Minibinder design against a Panacea domain-containing protein

The site on this Panacea domain-containing protein posed a mixed chemical problem. Its helices and loops set nonpolar side chains among charged ones, most of them acidic, so a binder had to cover greasy surface while accommodating groups that are costly to remove from water.

Target sequence: MGDNRKLAELILYISARCEDDAAYGSTKLNKILFYADFLFYANTGVSITGQEYMRLDRGPAPRRLVVIRNELVDQGALTVRDQSYGRWRQKRPVALRPVDLSAFTTDEIASVDSVVREFWGMSATEVSDHSHRFDGWKLANDRETIPYPTALISDEAPSAEDHAIALQLGREWAARRAA

Starting minibinder, 67 residues: MSSKYEFVEVPKENGDDYYAFKFPLPSDDDPSADNRLKVILLKKTKKGPVAPGIYVFDKNGNLIKQR

A model of the two together, with the target as the first chain:
């Protein structure tokens, strides 16, 4: 379930938490959102925001991000600064009002905090390269939605039983189409 | 109307531990679209669900790709 209010509050939360991370910007925002939602899904079976993530060349991004961010800017809740970080220019979201933490459970916030901590100080390029290793990104086509269950893909090869079930699924699906 | 992910029936011969979701495809509603099925197969385990792989089938049910 895509919850646009939770996405809006999470953009504000992440931007406030990352105020002292000189490498923070719009690219990192997208990746922190992605990993927080997919990590929470992997651990609990549900995502934090229910948002769809699009497979893009520079890594996953929420489909609704630009719309919701622009709404926050129009409301005066967020501004986007054009800043230099080393040799780069970056678009840096800055929260202008307090986040409404009642939108989140303690476990949801803990998941976001762990992702913020993991990527602290990483450049946008490093975080994008990290996201390219995710199986869901590698397997999706450009601009396709990345399914949350790809967070559950095993490193182990399928068993003979797993493989047999998959083959039978294909046959049953085709048979239903022919009927 | 479909949501982001649709359940796909999994044959029950090997128990109730397996389920699958269909990937959304960009051309699902195009009359000339590729009549493929792209699914992620999942199974329940004691430590939670895992996905053994992703499978792509043609319209005749033949496997054409897997991960």
């Amino acid at each position: 379930m895509g919850d646009n209010r939770k996405l809006a509050e999470l953009i504000l939360y992440i931007s406030a938490r990352c105020e002292d991370d000189a490498a923070y910007g719009s690219t990192k925002l997208n990746k922190i959102l992605f990993y927080a939602d997919f990590l929470f899904y992997a651990n609990t079976g549900v995502s934090i925001t229910g948002q769809e993530y699009m497979r893009l060349d520079r890594g996953p991004a929420p489909r609704r991000l630009v719309v919701i961010r622009n709404e926050l800017v129009d409301q005066g809740a967020l501004t986007v600064r054009d800043q230099s970080y080393g040799r780069w220019r970056q678009k840096r979201p800055v929260a202008l009002r307090p986040v409404d933490l009642s939108a989140f459970t303690t476990d949801e916030i803990a998941s976001v905090d762990s992702v913020v901590r993991e990527f602290w100080g990483m450049s946008a390029t490093e975080v994008s390269d990290h996201s390219h290793r995710f199986d869901g990104w590698k397997l999706a086509n450009d601009r396709e939605t990345i399914p949350y269950p790809t967070a559950l893909i095993s490193d182990e090869a399928p068993s003979a039983e797993d493989h047999a079930i998959a083959l039978q699924l294909g046959r049953e699906w085709a048979a239903r189409r022919a009927a | 109307m479909s949501s982001k992910y649709e359940f796909v029936e999994v044959p029950k011969e090997n128990g109730d531990d397996y389920y699958a979701f269909k990937f959304p495809l960009p051309s699902d509603d195009d009359p000339s679209a590729d009549n493929r099925l792209k699914v992620i197969l999942l199974k329940k385990t004691k430590k939670g669900p895992v996905a053994p792989g992703i499978y792509v089938f043609d319209k005749n049910g033949n496997l054409i790709k897997q991960r």

Every gain, loss and tie described here was a computational estimate, as was every structure, and none was measured. Each variant was made from the running best, initially the starting design, and compared with it.

1. R67S changed the binder's last residue, an arginine on strand 5 that formed a salt bridge with target Asp135. Of the two designs, the running best was predicted to bind better, and it stayed. Ser67 lay against target Leu139, and several contacts shifted elsewhere. A short, neutral side chain probably could not make up for the lost charge pair.

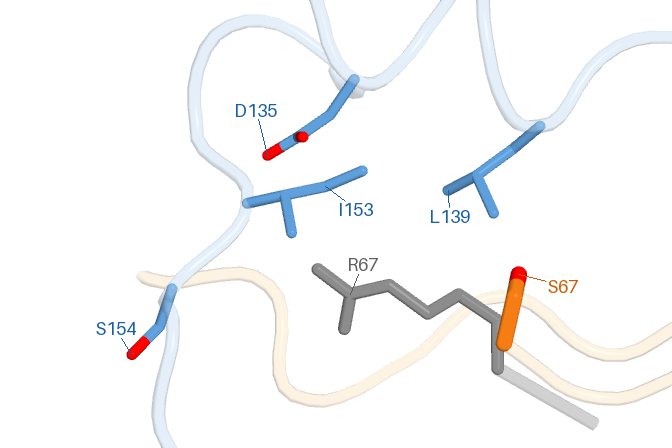
R67S, with the old side chain in gray, the new one in orange, and target Asp135, Leu139, Ile153 and Ser154 in blue. Each close-up shows one of several predicted models, with close polar atoms joined by dashes; only those that persist from model to model count as bonds in the text.

2. P24L replaced a proline on binder strand 2 that only grazed target Glu144. Scoring suggested better binding, and the variant became the running best. Leu24 packed against target Trp173, while binder Lys12, Leu25 and Asp28 gained contacts with target Glu161, Glu144 and Asn141, respectively. Some packing near the binder's N-terminus was lost. Leucine plausibly suited the broad nonpolar indole ring, and removing proline may also have let the strand settle differently.

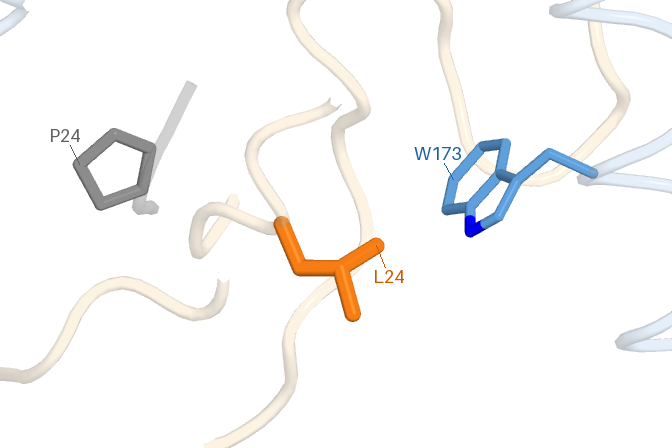
P24L beside target Trp173, with the old binder laid onto the new pose.

3. R36F put an aromatic ring on binder strand 3, where arginine had formed a salt bridge with target Glu144. The computed verdict was destabilizing for binding, and the change was dropped. Phe36 only brushed target Trp173, and the links from binder Lys12 to target Glu161 and binder Asp28 to target Asn141 disappeared. Marginal aromatic contact was apparently a poor trade for a charge pair.

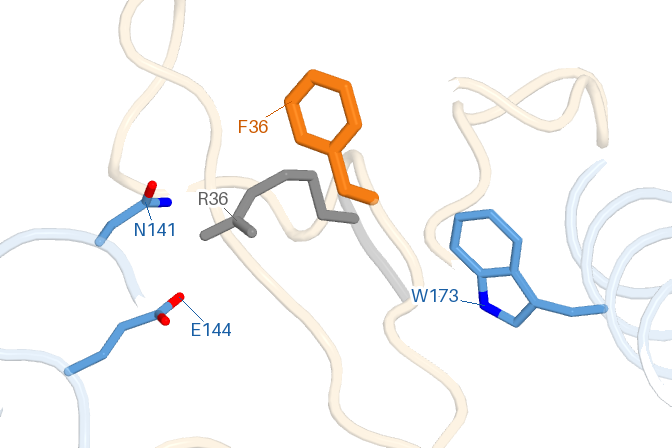
R36F with target Asn141, Glu144 and Trp173.

4. R36S exchanged the same arginine, the partner of target Glu144, for a small polar residue. Between this variant and the running best, the prediction favored the running best, which was kept. Ser36 scarcely reached target Trp173, and hydrogen bonds from binder Asp28 and Asn35 to target Asn141 and Arg177 were lost, despite some new packing elsewhere. That both a large and a small replacement fared worse pointed to the missing salt bridge.

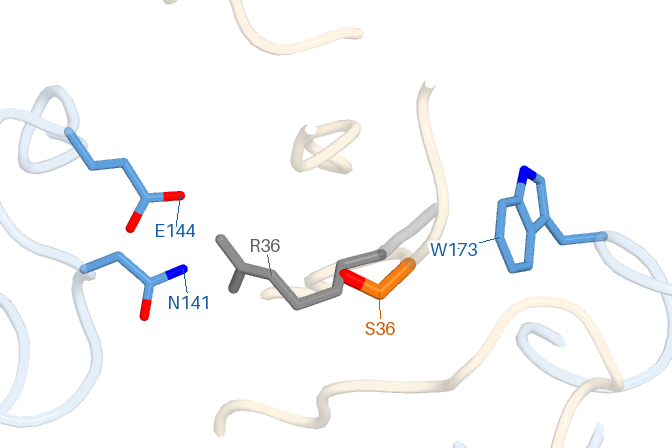
R36S with target Asn141, Glu144 and Trp173.

5. P52K replaced a proline on binder strand 4 that rested on target Pro158 and Asp162. Modelling suggested far better binding, and P24L/P52K became the running best. Lys52 still packed against target Asp162 and now formed a salt bridge with it, while binder Lys43 lost its own bridge to that residue. At target Glu161, a hydrogen bond from binder Tyr18 appeared and the bridge from binder Lys12 went. A long, positive side chain probably suited this acidic stretch, although the exchange of contacts did not fully explain so large a gain.

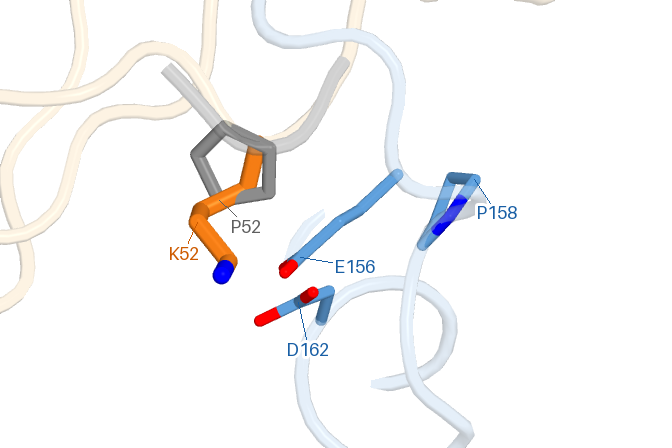
P52K with target Glu156, Pro158 and Asp162.

6. R36A cut the strand 3 arginine that paired with target Glu144 back to a methyl group. The change was predicted to be strongly destabilizing for binding and was discarded. Ala36 made only glancing contact with target Trp173, while binder Ile54 regained packing on target Ile153. With no other contact lost, the broken salt bridge was the likeliest cause.

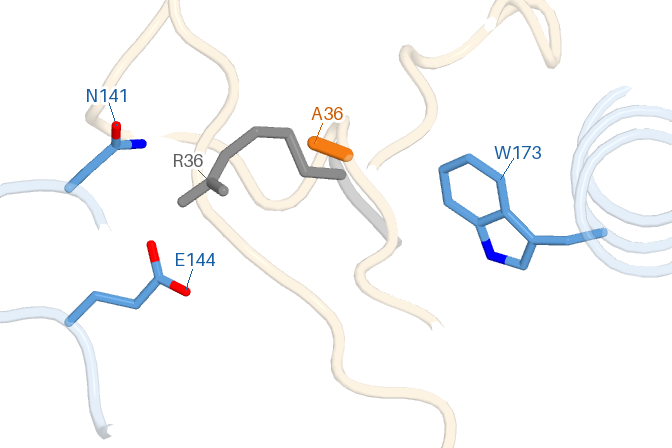
R36A with target Asn141, Glu144 and Trp173.

7. L41K placed a charge on binder strand 3, where leucine had packed against target Asp162 and Ile165. Of the pair, the running best was by far the better predicted binder, and it stood. The variant could not be placed reliably on the target, so its contacts were unknown. Burying a charged amine against target Ile165 may have been too costly, even with acidic residues nearby.

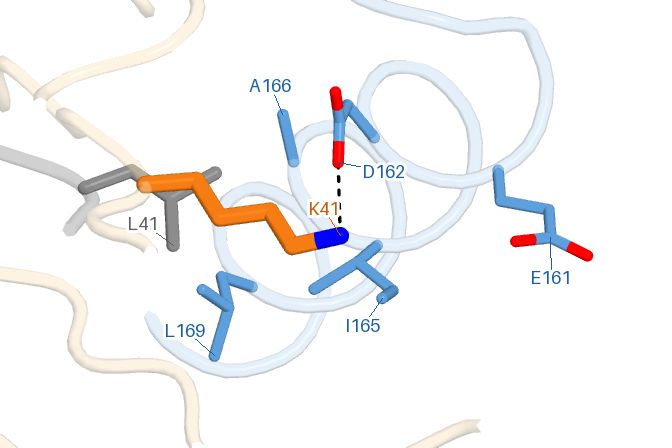
L41K with target Glu161, Asp162, Ile165, Ala166 and Leu169.

8. K38H changed a lysine on binder strand 3 that, like binder Arg36, formed a salt bridge with target Glu144. The calculation suggested much poorer binding, so lysine stayed. His38 held no consistent contact with the target, and among other shifts binder Pro49 lost its packing on target Leu152. Histidine is shorter and mostly uncharged at neutral pH, so it probably could not serve the glutamate as lysine had.

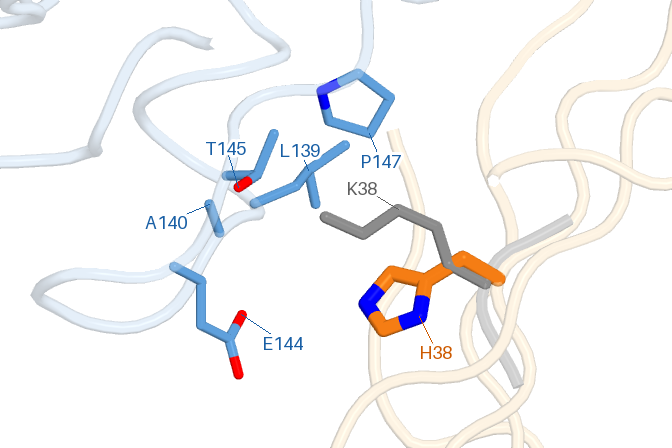
K38H with target Leu139, Ala140, Glu144, Thr145 and Pro147.

9. G53D added an acidic side chain on binder strand 4, where glycine had lightly touched target Ile153. The modelled effect on binding was strongly destabilizing, and glycine was retained. Asp53 packed against target Pro158, which offered its charge no partner. Burying a carboxylate near an acidic loop, or losing glycine's backbone freedom, could have accounted for the penalty.

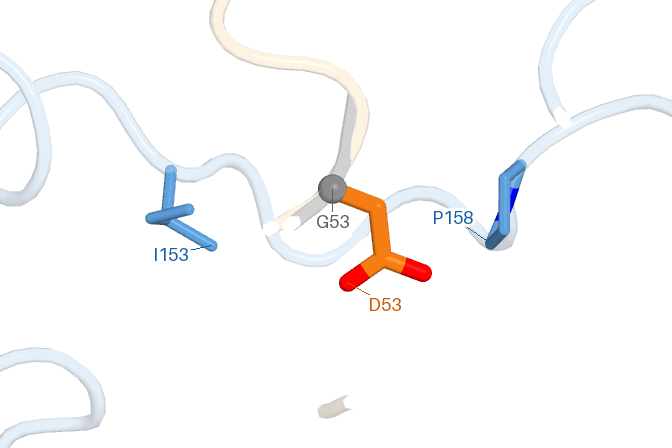
G53D with target Ile153 and Pro158.

10. D28E lengthened a binder loop aspartate that hydrogen-bonded to target Asn141. Neither design was predicted to be the better binder, and the running best remained. Glu28 kept the hydrogen bond, suggesting that the loop could absorb an extra methylene while presenting the same carboxylate group.

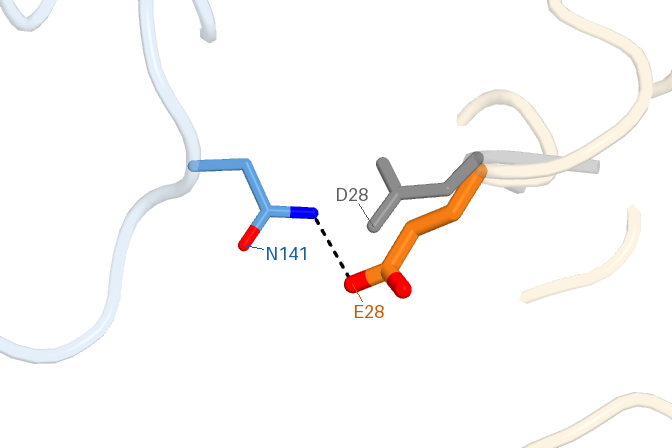
D28E with target Asn141.

11. Y55F removed the hydroxyl from a tyrosine on binder strand 4 that lay against target Pro158, His163 and Ala166. Predicted binding was essentially unchanged, and the change was not carried forward. Phe55 kept the same partners, so the ring seemed to matter more than the hydroxyl. Elsewhere, binder Gln66 gained a hydrogen bond to target His163 and binder Lys52 lost its salt bridge to target Asp162. Either these offset each other, or that bridge was only part of the lysine's value.

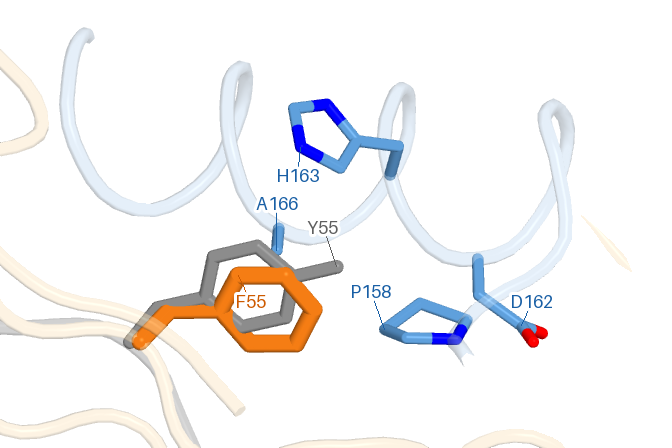
Y55F with target Pro158, Asp162, His163 and Ala166.

12. A33G removed the methyl group from a binder loop alanine that had no lasting contact with the target. The computed verdict was neutral for binding, and alanine stayed. Gly33 did not engage the target either, so this position probably contributed little to the interface.

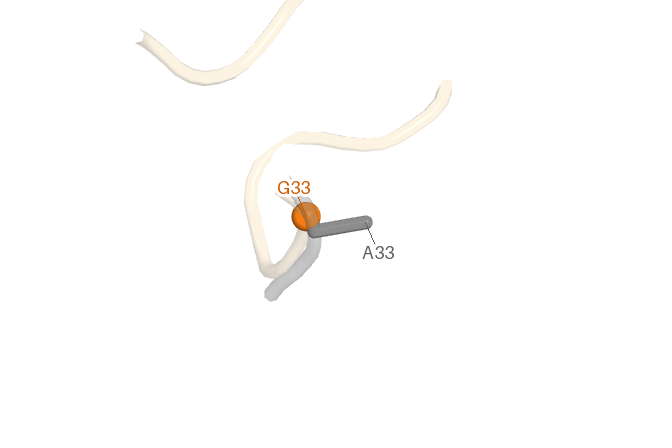
A33G, with no target residue close enough to be drawn.

13. K52R swapped one positive residue for another on binder strand 4, where lysine packed and paired with target Asp162. In predicted binding, neither the variant nor the running best had the edge, and lysine was kept. Arg52 preserved both interactions, adding a salt bridge to target Glu156 and a hydrogen bond to the backbone of target Ala157. The extra polar contacts may only have repaid the cost of stripping water from those groups.

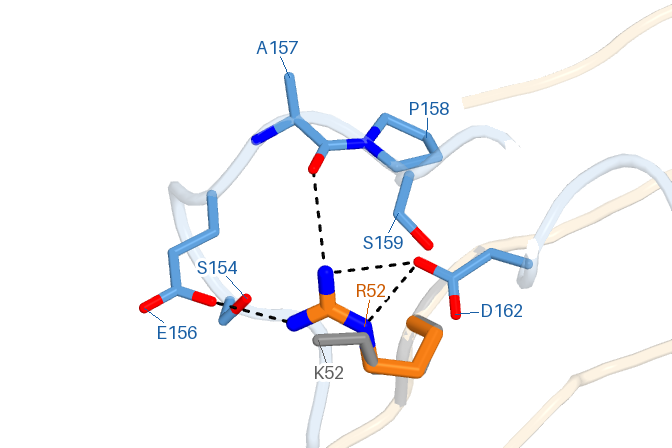
K52R with target Ser154, Glu156, Ala157, Pro158, Ser159 and Asp162.

14. R36Q substituted a neutral amide for the strand 3 arginine bridged to target Glu144. Scoring predicted much weaker binding, and the variant was set aside. Gln36 merely skimmed target Asn141 and Trp173. A fairly long, hydrogen-bonding side chain was apparently insufficient without arginine's charge and reach.

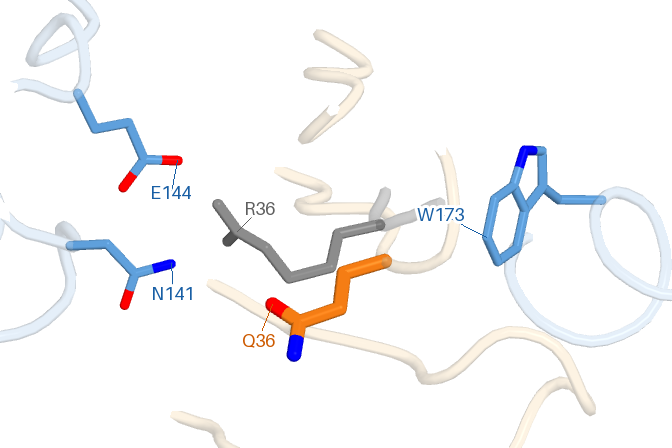
R36Q with target Asn141, Glu144 and Trp173.

15. P49M replaced a proline on binder strand 4 that sat against target Leu152. The change was computed to destabilize binding and was not kept. Met49 made only slight contact with that leucine, although binder Ile54 picked up packing on target Ile153. The compact, rigid ring probably fitted here better than a flexible chain, and it may have helped position binder Ala51 for its backbone hydrogen bond to target Leu152.

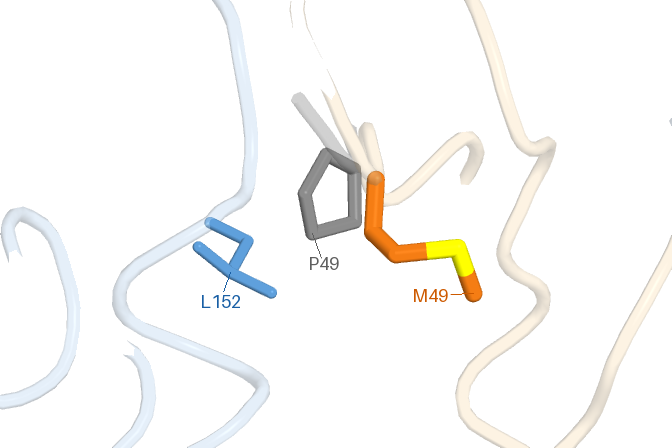
P49M with target Leu152.

16. K59R changed a binder loop lysine at the fringe of target Trp173, Ala174 and Arg177. Modelling suggested about the same binding, and the running best was retained. Arg59 touched the same residues just as lightly, as might be expected of a conservative swap at the rim of an interface.

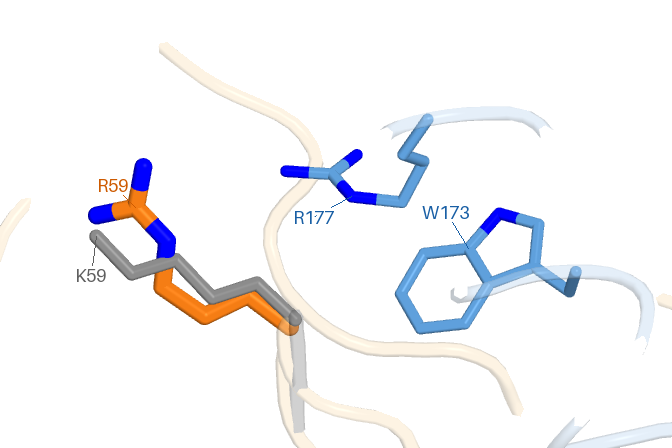
K59R with target Trp173 and Arg177.

The overall best design was P24L/P52K. It was predicted to bind far better than the starting design, and its interface was modelled with confidence.

Final sequence: MSSKYEFVEVPKENGDDYYAFKFLLPSDDDPSADNRLKVILLKKTKKGPVAKGIYVFDKNGNLIKQR

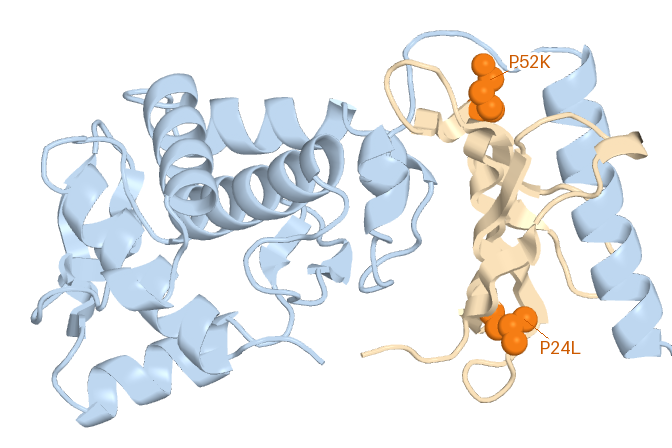
The final complex, with the target in pale blue, the binder in pale orange and the P24L/P52K side chains as orange spheres.

The predictions favored a binder with long, positive side chains facing the target's acids: Arg36 and Lys38 at target Glu144, lysine or arginine at position 52 beside target Asp162, and Arg67 at target Asp135. They also favored well-fitted nonpolar residues, with Leu24 on target Trp173, Leu41 on target Ile165 and Pro49 on target Leu152. Either tyrosine or phenylalanine served at binder position 55, against target Pro158, His163 and Ala166. Binder Leu37, Ile40, Ile54 and Phe57 supplied further modelled packing but were never varied, and conservative changes at binder loop positions 28, 33 and 59 made little difference. The predictions argued against removing the positive charge at binder positions 36, 38 or 67, putting lysine in place of Leu41, crowding Gly53 with an aspartate, or trading Pro49 for a flexible methionine.